Changing a minibinder against a Methylobacter CBS domain protein

The target is a CBS domain containing protein from Methylobacter: MIVADIMTANPVTVNMDTELLVIKDIFDHVYFHHLLVENESDKTIAGVISDCDLLSALSPYIHTASETLRDIETLQKRAHQIMSRQIDTVTPTTDCNIAVQKMLDADISCLPVVGDDKVILGIVTWKDFLIHYLKQQSPKTISALL

The starting binder is: EKIDPDDFRLLRRMLKRLFGRSRHPETRRLLSELLDIVDDSGEEFEFSDAFVEALVKFLRRNQ

Predicted structure:
């Protein structure tokens, strides 16, 4: 079983200059918890942002009765200011158990899937691996989940 | 329905890591339930109906 068999191809990405306001809006309307940050010119991987990274970077008072202009200004920060830059990646042909081991060893919950020259091809998360294990053992139950 | 021993070790480590990261009470409860089953079974672990049901609940909650 290789990463290409379970990955999400062509994931949603943002650029390094994307404001956190936009990133927050994306996370508010989707079910996934990680965004890849790409270099705009060549679509290579530059970083990763989790919804937890976003939460840590924004004022807790945004959209509350205690909100101030300074709290709102945290939304004007850019992706490159909060993204993880030291990124473990895999390729589409990487063995799934090797990818899981990388996630565990690096204490991370997602891996960008890249091709030659580090162009973004996909993303794989702990959820993809859990679904994979479940599919191997209980195919009927997976139909109900999906 | 016996899992490969290497896959089991990775599954158990993944569940423990997810539990350690989790802050939401219901997510922690579901992960704790999964880990109790895994730890009670040890190397004789199989995908029981109880484990599969708990795992599906966890995956649906964390879509």
């Amino acid at each position: 079983m290789i990463v290409a068999d379970i990955m999400t191809a062509n994931p949603v990405t943002v650029n390094m200059d994307t404001e956190l306001l936009v990133i927050k809006d994306i996370f508010d309307h989707v079910y996934f918890h990680h965004l890849l940050v790409e270099n705009e010119s060549d679509k290579t991987i530059a970083g990763v942002i989790s919804d937890c990274d976003l939460l840590s970077a924004l004022s807790p008072y945004i959209h509350t009765a205690s909100e101030t202009l300074r709290d709102i200004e945290t939304l004007q920060k850019r992706a490159h200011q909060i993204m993880s830059r030291q990124i473990d990646t895999v390729t589409p042909t990487t063995d799934c158990n090797i990818a899981v081991q990388k996630m565990l060893d690096a204490d991370i919950s997602c891996l960008p899937v890249v091709g030659d020259d580090k162009v973004i091809l996909g993303i794989v998360t702990w959820k993809d691996f859990l679904i994979h294990y479940l599919k191997q053992q209980s195919p009927k139950t997976i139909s109900a989940l999906l | 329905e016996k899992i490969d021993p290497d896959d089991f070790r990775l599954l158990r480590r993944m569940l423990k890591r997810l539990f350690g990261r989790s802050r939401h009470p219901e997510t922690r409860r579901l992960l704790s339930e999964l880990l109790d089953i895994v730890d009670d079974s040890g190397e004789e672990f199989e995908f029981s109906d109880a484990f599969v049901e708990a795992l599906v609940k966890f995956l649906r909650r964390n879509q």

All structures here are computed, and each effect comes from comparing predicted interfaces rather than from measurement.

1. What follows from changing the binder's M to F at position 14, R to K at 21 and L to A at 55? M14 nestles among the target's V100, W126, F129 and L130, R21 grazes S109 and W126, and L55 touches L134. Predicted binding is reduced, so the starting binder remains the working design. K21 gains a salt bridge to target D107 and A55 still reaches L134, but F14 contacts only L104 and W126. A rigid ring may fit this hollow less well than flexible methionine.

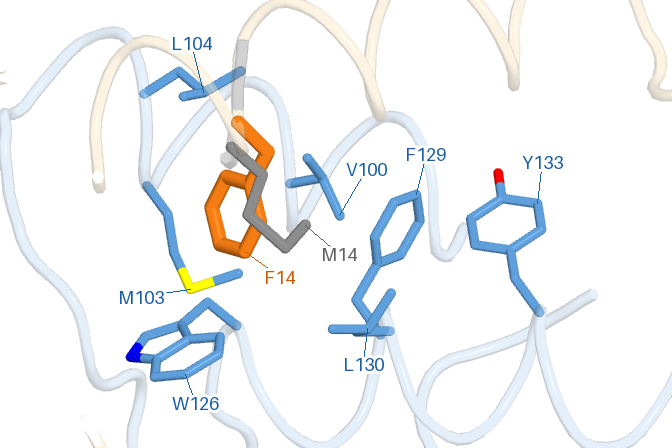
M to F at position 14 near target V100, W126, F129 and L130, with the old side chain gray, the new one orange and target residues blue. Only one of the repeated predictions is pictured each time, with dashes for its possible hydrogen bonds; a bond that most other predictions lack is treated as absent in the text.

2. How about L to V at position 18 with R to A at 21? L18 leans on the target's W126, which R21 only brushes. The pair is predicted to diminish binding sharply and is dropped. The mutant cannot be placed reliably, though shorter side chains might leave the tryptophan less covered.

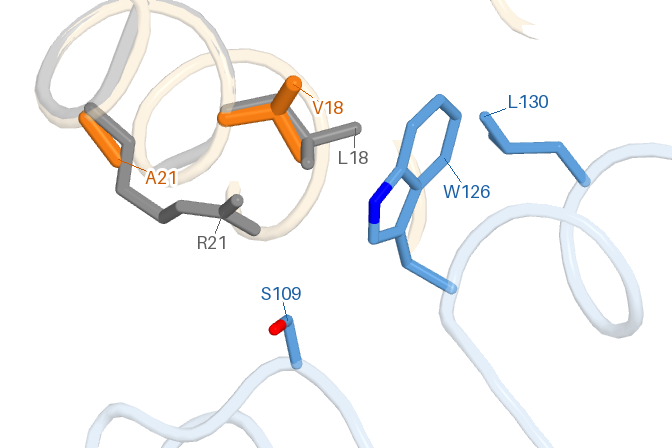
L to V at 18 and R to A at 21, near target S109 and W126.

3. What of K to E at position 2, F to T at 58 and L to F at 59? K2 skims the target's Q137, F58 covers W126 and L130, and L59 sits among K127, L130, I131 and L145. Predicted affinity falls steeply, and the working design stands. No dependable complex emerges; reshaping two neighboring hydrophobic residues may spoil the fit of the binder's third helix.

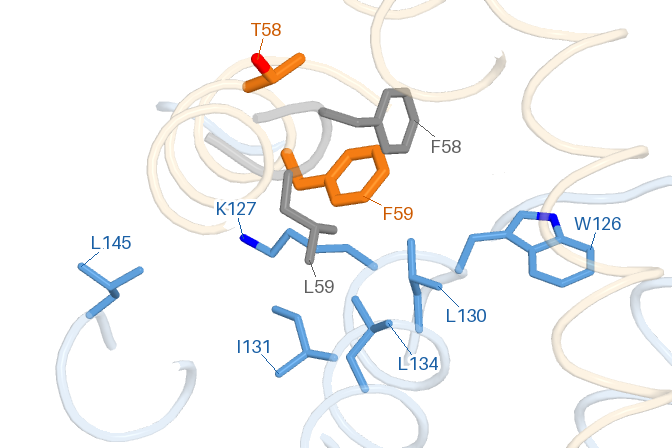
F to T at 58 and L to F at 59, near target W126, L130 and I131.

4. Suppose K goes to Y at position 2, R to K at 13 and L to I at 55? K2 lies at the fringe by target Q137, R13 touches L104 and forms a salt bridge with D105, and L55 meets L134. This is expected to be a much weaker binder and is set aside. Its placement is uncertain, so contacts cannot explain why.

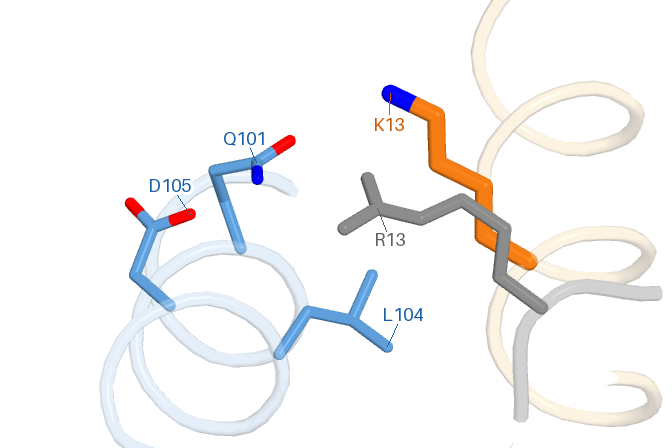
R to K at 13, near target Q101, L104 and D105.

5. What happens with F to L at position 58 and R to Y at 60? F58 rests on the target's W126 and L130, while R60 touches L145 and hydrogen-bonds to the A144 backbone. Predicted binding is essentially unchanged, and the working design stays. L58 only grazes target L130, and Y60 shifts to L146. New contacts, including binder E53 with target L145 and binder V56 with target L134, may offset the losses.

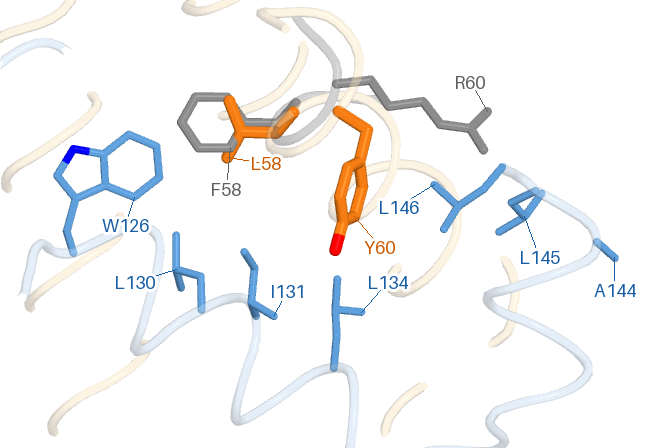
F to L at 58 and R to Y at 60, near target W126, L130, L145 and L146.

6. And I to E at position 3, L to M at 55 and R to A at 60? I3 brushes the target's Q137, L55 contacts L134, and R60 holds A144 and L145. The combination is expected to hurt and is not kept. E3 hydrogen-bonds to target Q137 and M55 adds L130, but A60 has no lasting contact and binder M14 loses target F129. Those losses plausibly outweigh the gains.

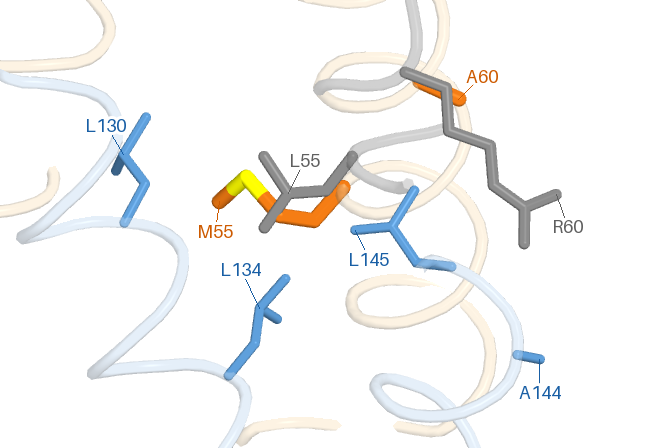
L to M at 55 and R to A at 60, near target L134, A144 and L145.

7. Where do L to I at position 18 and F to V at 47 lead? L18 touches the target's W126, and F47, in a binder loop, spans Y133, L134 and Q137. Predicted binding is greatly reduced, so neither is adopted. I18 still meets W126, but V47 retains only Q137, and binder L59 loses target L130. Valine is probably too small to cover the ring's hydrophobic footprint, though isoleucine may share the blame.

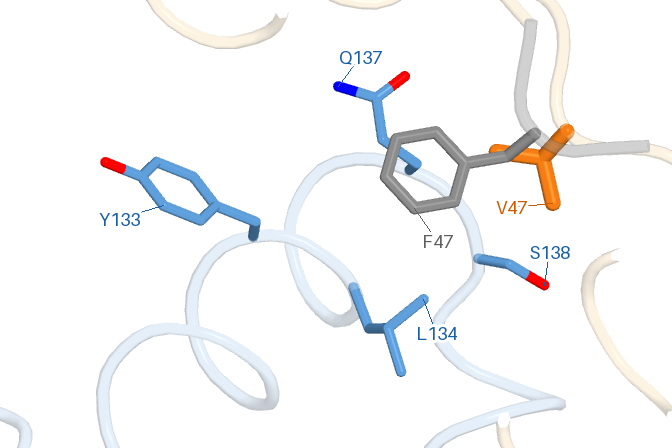
F to V at 47, near target Y133, L134 and Q137.

8. How does a mutant fare with I to Y at position 3, L to D at 10 and L to Q at 59? I3 skims target Q137, L10 lies against N97, V100 and Q101, and L59 meets K127, L130, I131 and L145. Predicted affinity falls a long way, and the mutant is discarded. Its binding mode is unresolved, but burying polar groups in place of two leucines is likely costly.

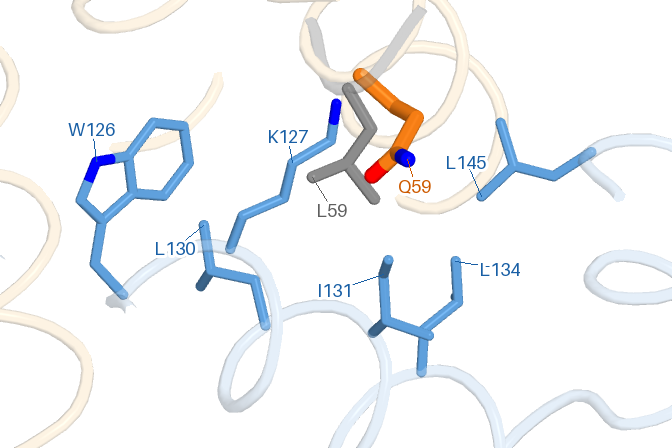
L to Q at 59, overlaid on the working design's pose, near target K127, L130, I131 and L145.

9. What about E to D at position 1 with L to S at 18? E1 hardly reaches the target's Q137, while L18 lies against W126. These are expected to hurt badly and are left behind. No trustworthy arrangement is found; small, polar serine seems a poor partner for a tryptophan ring.

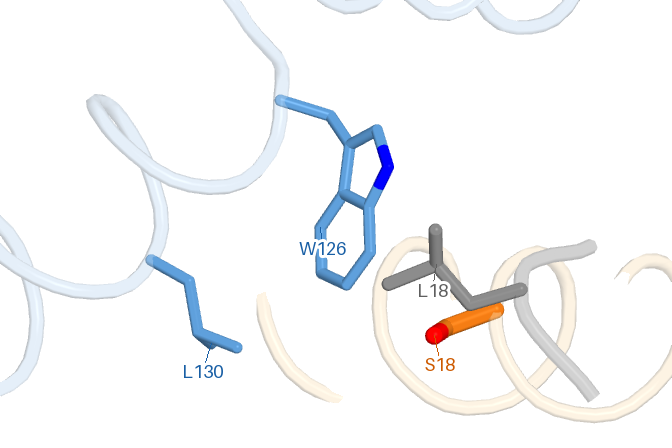
L to S at 18, near target W126 and L130.

10. What comes of K to N at position 2 and L to Q at 59? K2 is marginal at target Q137, whereas L59 sits against K127, L130, I131 and L145. Predicted binding drops heavily, leaving the working design as it is. The complex is poorly defined, and an amide among mostly hydrophobic neighbors is the likelier cause.

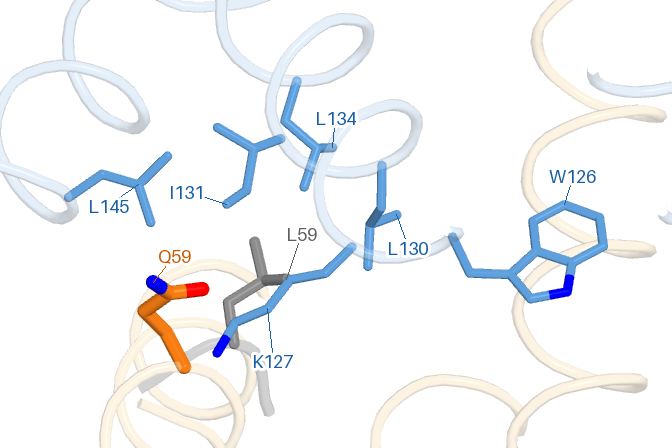
L to Q at 59, near target L130, I131 and L145.

11. Suppose L becomes I at position 11, R becomes Q at 17 and L becomes R at 18? L11 touches the target's Y133 and L18 its W126, while R17 bonds to the L104 backbone and pairs with D107. A far weaker binder is expected, and none of these is kept. The docking is uncertain, but glutamine cannot form the salt bridge, and arginine puts charge at a hydrophobic contact.

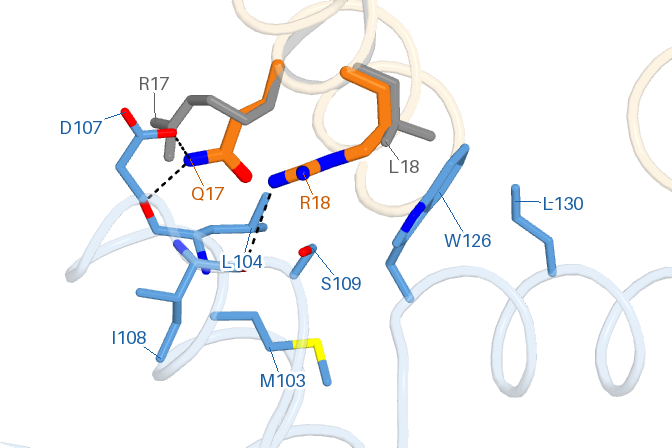
R to Q at 17 and L to R at 18, near target L104, D107 and W126.

12. What do I to M at position 3, L to A at 11 and V to I at 56 do? I3 grazes target Q137, L11 meets Y133, and V56 meets L145. They are predicted to diminish binding greatly and are passed over. Without a reliable structure, one guess is that alanine leaves a gap beside Y133.

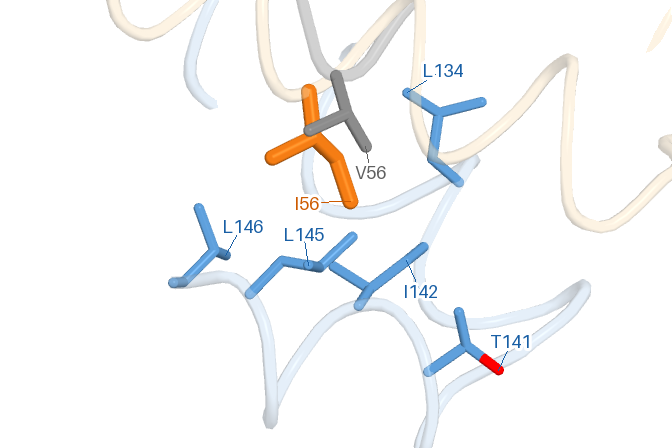
V to I at 56, near target L134, T141 and L145.

13. How about R to S at position 21, R to W at 60 and Q to I at 63? R21 brushes the target's S109 and W126, R60 holds A144 and L145, and Q63 touches Y31 and bonds through its backbone to K127. Predicted affinity falls, so the working design is retained. S21 makes no lasting contact, and I63 keeps target Y31 while its backbone bond moves to H33. W60 keeps target L145 without the A144 bond, a loss that may contribute, although tyrosine was tolerated here in mutant 5.

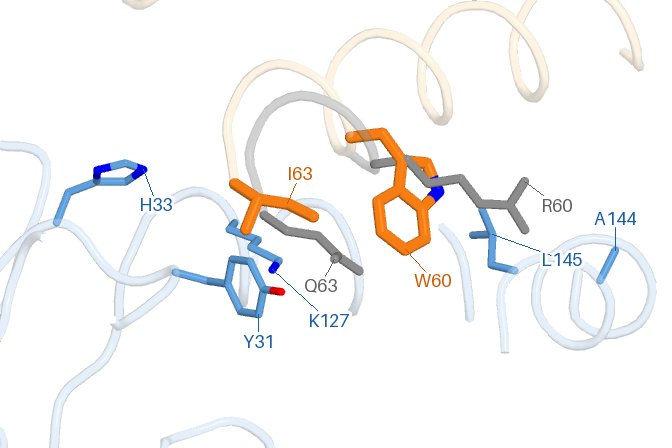
R to W at 60 and Q to I at 63, near target Y31, H33, A144 and L145.

14. What results from D to Y at position 7, F to L at 58 and R to H at 60? D7 hydrogen-bonds to the target's N97 and touches Y133, F58 covers W126 and L130, and R60 engages A144 and L145. Predicted binding is reduced, and the mutant is dropped. Y7 touches both old partners without the hydrogen bond, L58 loses steady contact, and H60 moves to target L146. Since mutant 5 tolerated L58, suspicion falls more on Y7 or H60.

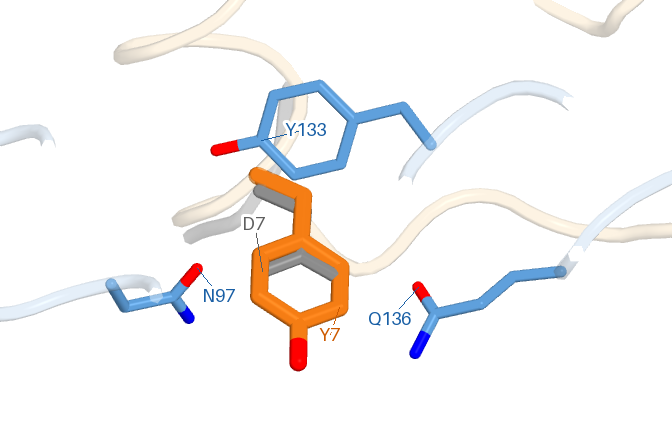
D to Y at 7, near target N97 and Y133.

15. And L to R at position 11 with L to F at 55? These leucines contact the target's adjacent Y133 and L134, respectively. The pair is expected to hurt severely and goes no further. No clear complex forms in the prediction; added charge and bulk may both disturb this hydrophobic stretch.

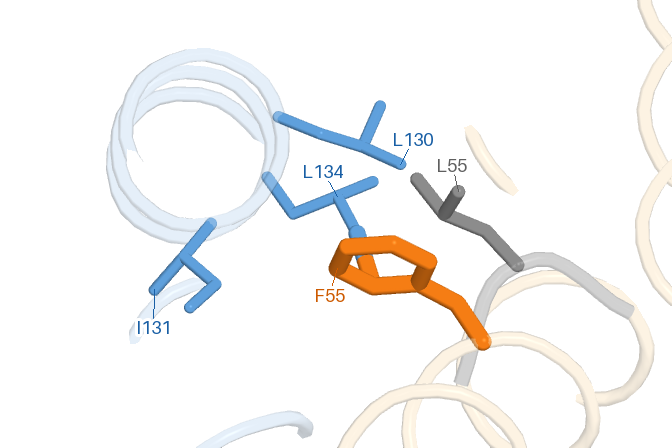
L to F at 55, near target L130, I131 and L134.

16. What happens with R to L at position 17, L to N at 55 and Q to Y at 63? R17 engages the target's L104 and D107, L55 touches L134, and Q63 meets Y31 and K127. Predicted affinity falls sharply, so the working design carries on. The placement is doubtful, but removing a salt bridge while making a hydrophobic contact polar could explain the drop.

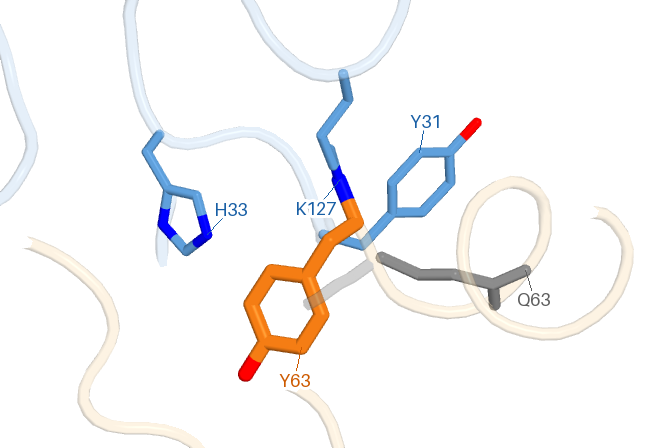
Q to Y at 63, near target Y31, H33 and K127.

17. What of K to R at position 2, L to I at 10 and L to M at 59? K2 skims target Q137, L10 meets N97, V100 and Q101, and L59 meets K127, L130, I131 and L145. This mutant is expected to be a much weaker binder and is set aside. There are no dependable contacts to read, but leucine's shape may matter at one or both sites.

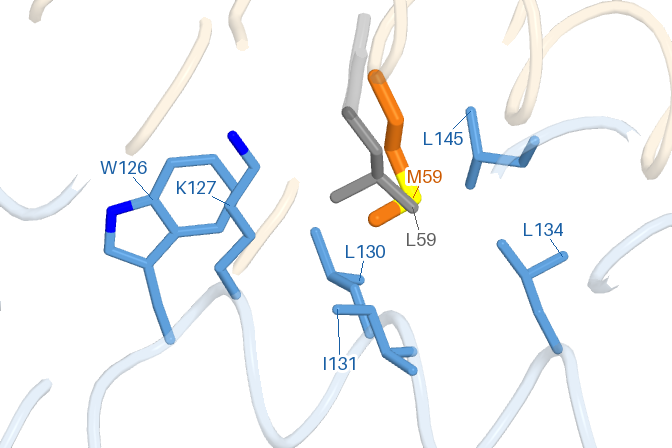
L to M at 59, near target K127, L130, I131 and L145.

18. Where do D to S at position 7, R to K at 17 and E to V at 46 lead? D7 bonds to the target's N97 and touches Y133, R17 engages L104 and D107, and E46 has no lasting target contact. Together they are predicted to boost binding, and this mutant becomes the working design. S7 keeps the hydrogen bond to target N97, K17 keeps the L104 contact and D107 salt bridge without the backbone bond, and V46 stays off the interface. These contacts do not explain the gain, and no single change can be credited.

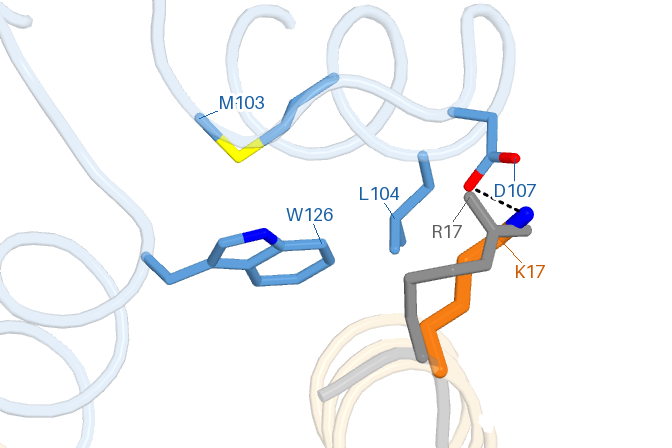
R to K at 17, near target L104 and D107.

19. How do E to S at position 1 and I to M at 3 affect this working design? Both old residues only graze the target's Q137. Predicted binding is improved, and both changes are kept. S1 remains marginal, while M3 now rests on target Y133. Binder F47 touches target L134 and binder R60 bonds to target A144, as in the starting design. Methionine's reach to the tyrosine may help, though it was not enough in mutant 12 and is not tested alone.

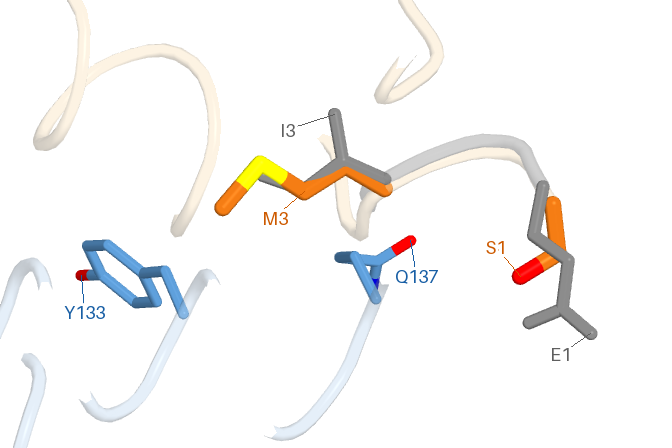
E to S at 1 and I to M at 3, near target Y133 and Q137.

The best design overall carries the changes of mutants 18 and 19, and is predicted to bind far better than the start, with a confidently modelled interface: SKMDPDSFRLLRRMLKKLFGRSRHPETRRLLSELLDIVDDSGEEFVFSDAFVEALVKFLRRNQ

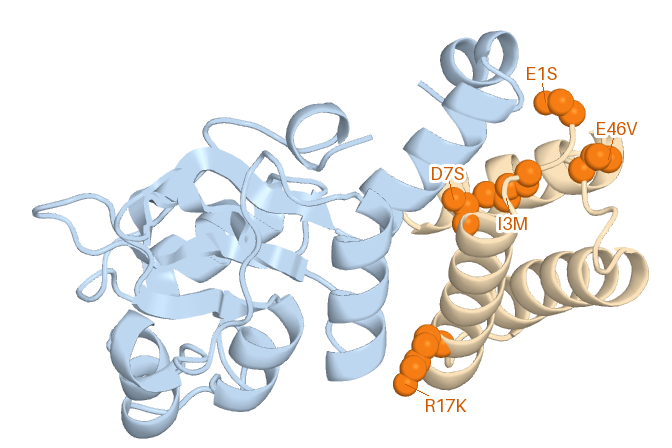
The final complex, with the target pale blue, the binder pale orange and side chains that differ from the start as orange spheres.

The predictions favor a binder that covers the target's hydrophobic face with closely fitted side chains. On the binder's first helix, that means L10 and M14 by target V100, L11 by Y133 and L18 by W126. The loop's aromatic F47 spans target Y133 and L134, and on the third helix L55 and L59 cover target L130, I131, L134 and L145. M3 can add a contact with target Y133.

Around this core, the predictions favor a small hydrogen-bonding residue at binder position 7 for target N97, and positive charges at 13 and 17 for target D105 and D107. Positions 58 and 60 tolerate leucine and tyrosine together. They disfavor shrinking the core residues or making them polar, and even similar substitutes for the leucines appear only in mutants with weaker predicted binding. Because every mutant combines changes, these preferences for single positions remain inferences.